The site on this target, a transcriptional regulator with an XRE-family helix-turn-helix domain from Hyphomicrobiales, posed a problem of mixed chemistry. Its mostly helical surface carried aromatic and aliphatic side chains among charges of both signs, so a binder had to cover greasy groups without stranding their charged neighbours.

Target sequence: MLKLKQYLEKHKITHAAFAEKVGVSQATVNRYVSGDRSPSKRTILRIKEATKGFVKERDWFVQMDRAA

Starting minibinder, 81 residues: SEALLFRRAKEAIRLRRKAKAAGKNVKKAKKLLKQAINSLATQYEILLNADKMDPDEVKRKIKALEKETIRLIKKIERAAN

Here is the predicted structure of the unmutated complex.
Amino acid sequence: MLKLKQYLEKHKITHAAFAEKVGVSQATVNRYVSGDRSPSKRTILRIKEATKGFVKERDWFVQMDRAA
Amino acid sequence: SEALLFRRAKEAIRLRRKAKAAGKNVKKAKKLLKQAINSLATQYEILLNADKMDPDEVKRKIKALEKETIRLIKKIERAAN
């Protein structure tokens, strides 16, 4: 997911560090960034908090347009 | 429901793709799809945060956004035909 990738790159946060912060594995964060996996409702809210509101709930829905 | 939101998004995307393939109203259909997706995304955001909101306000906002989404999908369908 592009917005998550942008946040992590801008703030120089590794996927491992972010995974630890939101309570998932690094492999799971890799898949969130690539778009191969969408997070659960709970994890979406944790990511929103961890990114200071940059990555919002709606952003995981809006990415569906890219898949078309 | 959440499932209904995803179903409506898929239909809107299908209709925009139909317009693009036919070369009909391509710019208009793209703009209408963006509006429909934004309306659906707002509904999704409200549903995920509903426990922190006034239930009557949630119900009213969702109903209004659903009406708007249906109207937009019909416009995309017309643009694709």

All the structures here were computed, and every verdict on binding came from a prediction about the interface, with nothing measured. Each change was made on the working design, meaning the best one up to that point.

## Design 1: L5F/A41W

L5F/A41W: a worse binder, by prediction. Both changes added aromatic bulk, at position 5 on the binder's first helix and position 41 on its second. Neither the starting design nor this variant could be placed reliably on the target, so there were no contacts to compare and no way to divide the blame. The starting sequence remained the working design.

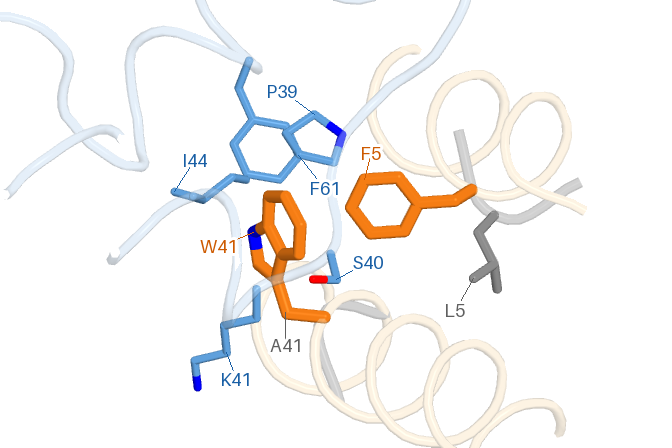
L5F/A41W near target P39, S40, K41, I44 and F61, with the old binder laid onto the new pose, old side chains in gray, new ones in orange and target residues in blue. Throughout, dashed lines are the polar contacts of just the one model drawn; the text goes by what most predictions agree on, which may be fewer bonds.

## Design 2: A41Y

Our model estimated that A41Y diminished binding. This time the alanine on the binder's second helix was changed alone, from a methyl group to a phenol. The position may have had little room for a ring, but with the binding geometry uncertain before and after, that was only a guess. Alanine stayed.

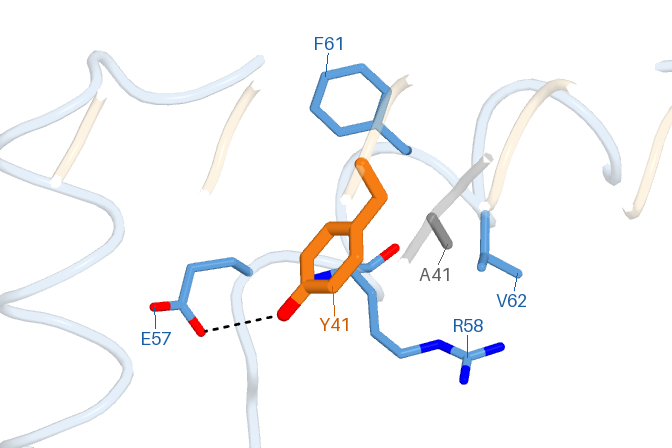
A41Y with target E57, R58, F61 and V62.

## Design 3: F6D

F6D, in the binder's first helix, was predicted to weaken binding to the target. It traded a large hydrophobic ring for a short carboxylate, which is costly to bury and generally a poor helix former. Either property could have mattered, though neither version gave dependable contacts to check. The phenylalanine was kept.

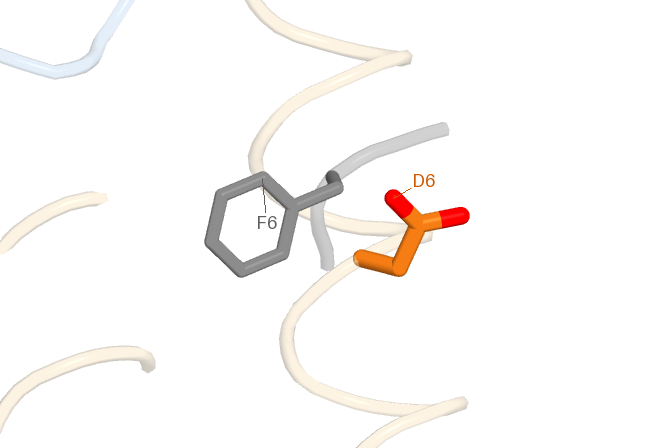
F6D with the old binder laid onto the new pose and no target residue close enough to be drawn.

## Design 4: A9R

The computed outcome of A9R was a loss of binding. A small, helix-friendly residue on the binder's first helix became a long, positively charged one. The complex was still unresolved, so contacts offered no explanation, and the change was dropped.

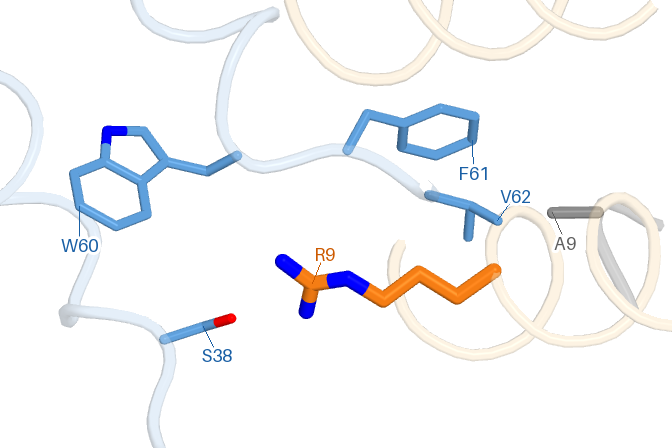
A9R near target S38, W60, F61 and V62, with the old binder overlaid on the new pose.

## Design 5: E45K

With E45K, binding to the target was expected to be poorer. This reversed a charge on the second helix of a binder already rich in lysine and arginine. More positive charge may have been unwelcome, but no particular partner could be identified while the binder's placement stayed in doubt. Glutamate was retained.

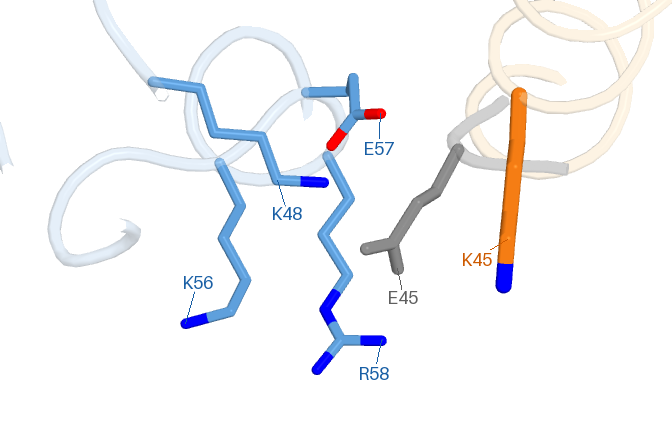
E45K with target K48, K56, E57 and R58.

## Design 6: A9W

A9W: a weaker binder in the model. Tryptophan offered a broad aromatic surface at the first-helix position where arginine had offered charge, and it too left the binder without a credible fit. Since these very different residues are both much larger than alanine, size was a plausible common problem. The working design did not change.

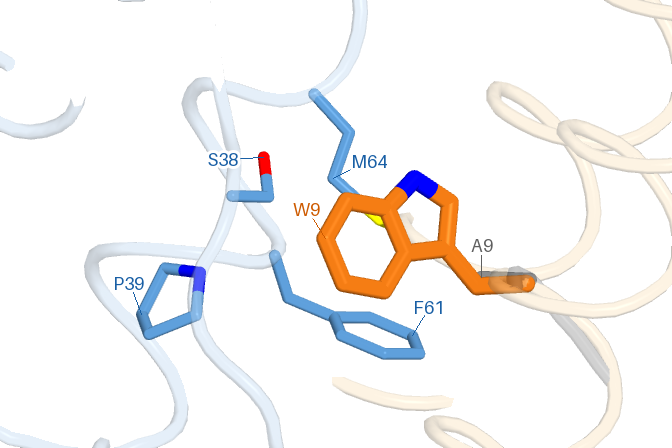
A9W near target S38, P39, F61 and M64, with the old binder superimposed on the new pose.

## Design 7: A9K

Our model estimated that A9K reduced binding. Again there were no trustworthy contacts on either side of the change. Arginine, tryptophan and lysine had now all lost to alanine at binder position 9, which suggested a preference for a small side chain. The starting sequence still stood.

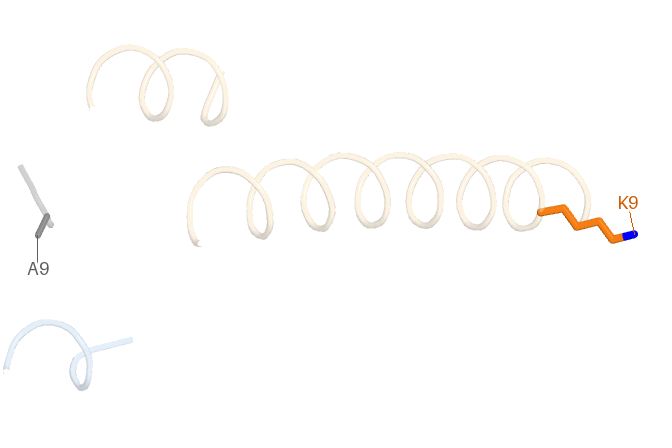
A9K with the old binder laid onto the new pose, where no target residue lay near enough to be drawn.

## Design 8: Y44M

Y44M, in the binder's second helix, strengthened predicted binding to the target. With tyrosine there, the binder had no well-defined place on the target. With methionine it did, and binder M44 lay against target I44, E57 and F61.

Methionine is slim, flexible and largely nonpolar. It probably adapted to the space between the target's isoleucine and phenylalanine more easily than a rigid ring tipped with a hydroxyl. Y44M entered the working design.

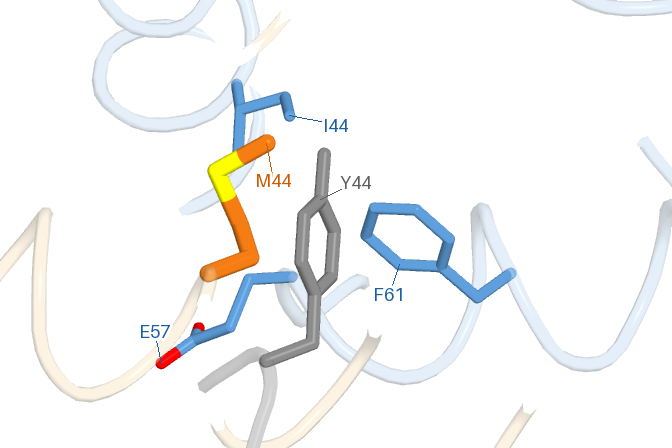
Y44M with target I44, E57 and F61.

## Design 9: R17M

The modelled outcome of R17M was a large loss of binding. Binder R17, on the first helix, had rested against target A68, and after the change the complex could no longer be placed with confidence. That modest contact hardly explained so large a drop. One possibility was that this position preferred a charged or polar residue to a greasy one. The change was rejected.

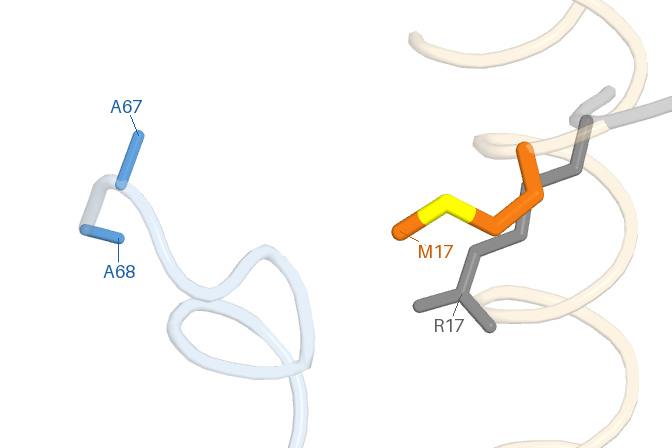
R17M with target A67 and A68.

## Design 10: E2Q/F6M

With E2Q/F6M, the model indicated that binding was likely to be poorer. Both first-helix residues had been engaged: binder E2 touched target S40 and K41 and hydrogen bonded to the K41 backbone, while binder F6 sat among target S38, W60, F61 and M64.

The variant had no reliable binding geometry. Losing a ring beside the target's aromatics could have hurt, as could losing the carboxylate, and this design could not separate the two. Neither change was kept.

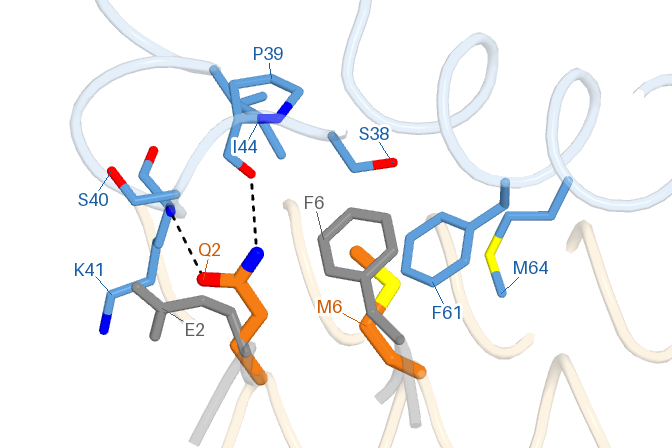
E2Q/F6M with target S38, P39, S40, K41, I44, F61 and M64.

## Design 11: N38D

N38D: a better binder, as computed. On the binder's second helix, N38 had only grazed target R58, whereas D38 formed a salt bridge with it. Asparagine and aspartate are nearly the same size and shape, so the gain most likely came from putting a negative charge within reach of the arginine. The working design now carried N38D/Y44M.

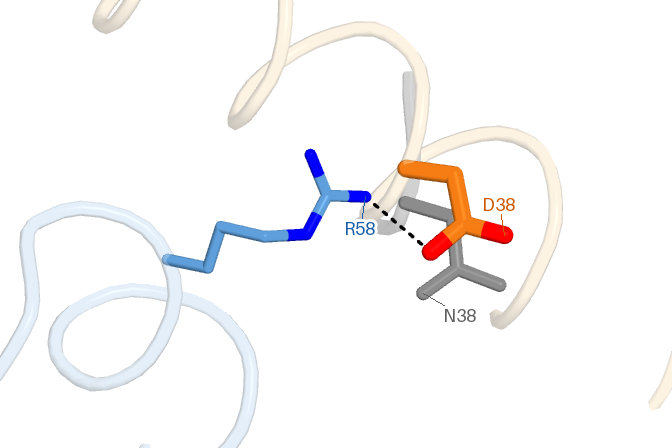
N38D with target R58.

## Design 12: L40F

Our model estimated that L40F sharply diminished binding. Binder L40, on the second helix, had leaned on target F61, and with phenylalanine the arrangement of the two proteins became uncertain. Pairing one aromatic ring with another can look attractive, but the wider, stiffer side chain probably did not fit where leucine had. Leucine stayed.

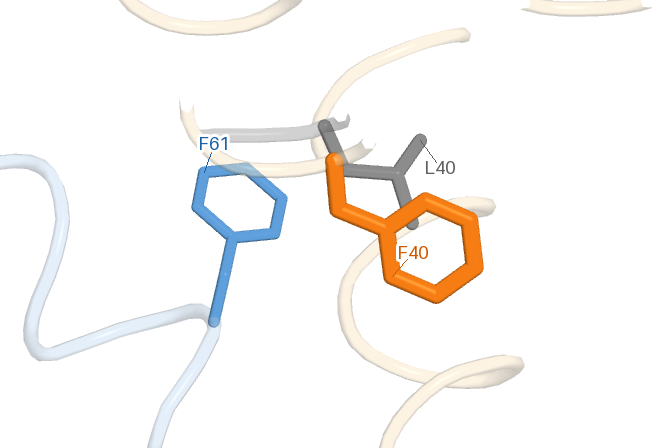
L40F with target F61.

## Design 13: E2Q

E2Q, made alone at the start of the binder's first helix, weakened modelled binding. Like the glutamate, Q2 lay against target S40 and K41 and hydrogen bonded to the K41 backbone. It even added a hydrogen bond to the backbone of target P39, although elsewhere binder L33 lost its contact with target D65.

The extra hydrogen bond was evidently not enough. A carboxylate may have been the better partner for a backbone amide beside a positively charged lysine, or the binder may have shifted unfavourably. E2 was retained.

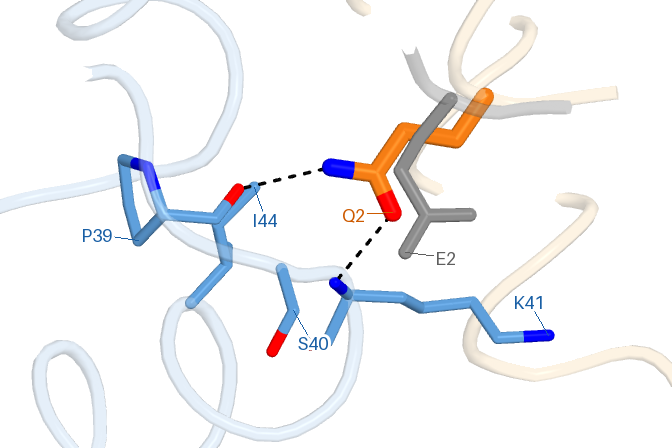
E2Q with target P39, S40, K41 and I44.

## Design 14: N49Y

The predicted outcome of N49Y was a gain in binding. Binder N49, on the second helix, had made no consistent contact with the target, but Y49 reached target L45. Its neighbour, binder L48, also gained a contact with target I44.

The longer aromatic side chain seemed to extend the hydrophobic interface onto surface that asparagine had left uncovered. The working design became N38D/Y44M/N49Y.

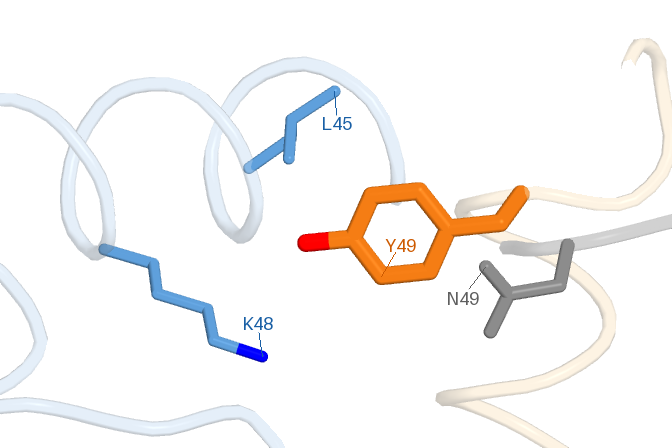
N49Y with target L45 and K48.

## Design 15: K10R

With K10R, binding was expected to be comparable. Binder K10, on the first helix, had lain against target M64, while R10 only brushed it. The swap preserved a long, positively charged side chain, and the looser contact apparently mattered little. With no clear gain, the working design kept lysine.

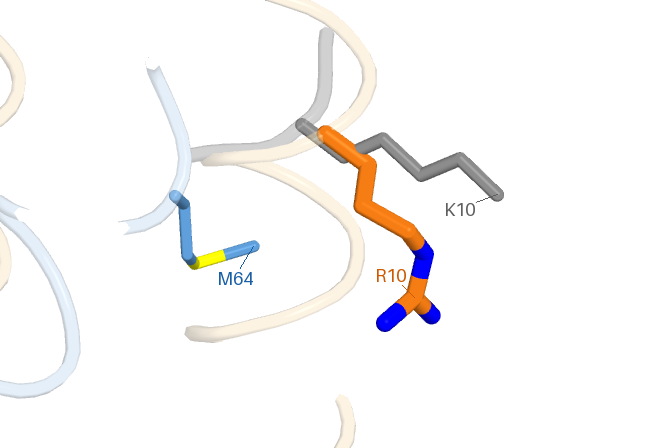
K10R with target M64.

## Design 16: S1D/R17D

S1D/R17D: a better binder, according to the prediction. Position 1, in the loop at the binder's N terminus, had no persistent target contact as either serine or aspartate. On the first helix, binder R17 had by now formed a salt bridge with target D65 as well as touching target A68, and D17 gave up both without a lasting replacement.

The contacts therefore did not explain the gain, and neither change could be credited alone. The pair reduced the binder's excess positive charge, and an aspartate just before a helix can cap it, so either effect might have helped. Taken with R17M, the result suggested that position 17 could do without arginine and might simply favour a charged residue. Both changes were kept.

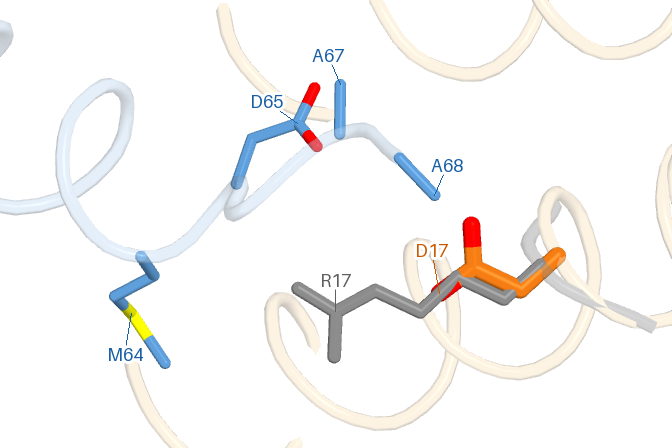
R17D with target M64, D65, A67 and A68.

## The final design and what the target wants

The best design overall carried S1D/R17D/N38D/Y44M/N49Y. It was predicted to bind far better than the start, with a confidently modelled interface.

Final sequence: DEALLFRRAKEAIRLRDKAKAAGKNVKKAKKLLKQAIDSLATQMEILLYADKMDPDEVKRKIKALEKETIRLIKKIERAAN

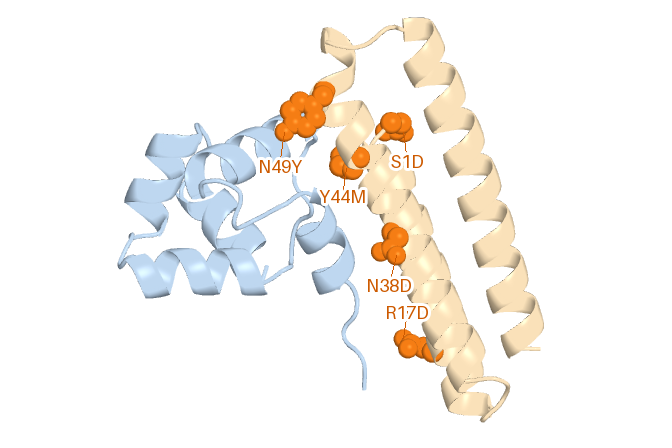
The whole final complex, with the target in pale blue, the binder in pale orange and side chains that differ from the start as orange spheres.

The predictions favoured a hydrophobic face built around target F61, which was contacted by binder L5, F6, I37, L40 and M44. Binder F6 also reached target S38, I44, W60 and M64, and binder A9 and I13 helped cover that methionine. Shape appeared to matter as much as greasiness: the preferred binder residues were phenylalanine at 6, leucine at 40 and flexible methionine at 44. Binder L48 and an aromatic residue at 49 extended the patch over target I44 and L45.

Around that patch, the predictions favoured well-placed charges, with binder E2 at the backbone of target K41 and binder D38 paired with target R58. Binder R16 formed a salt bridge with target D65, though it was never varied. Binder E45 sat near the like charge of target E57, yet lysine there had fared worse in the starting background, so reversing it was no obvious remedy. Aspartates at binder positions 1 and 17 were favoured as a pair, despite making no steady contact.

The changes to avoid in the binder, on these predictions, were large side chains in place of A9 or A41, aromatic rings at 40 or 44, aspartate at 6, methionine at 17, and neutral amides in place of the acids at 2 and 38.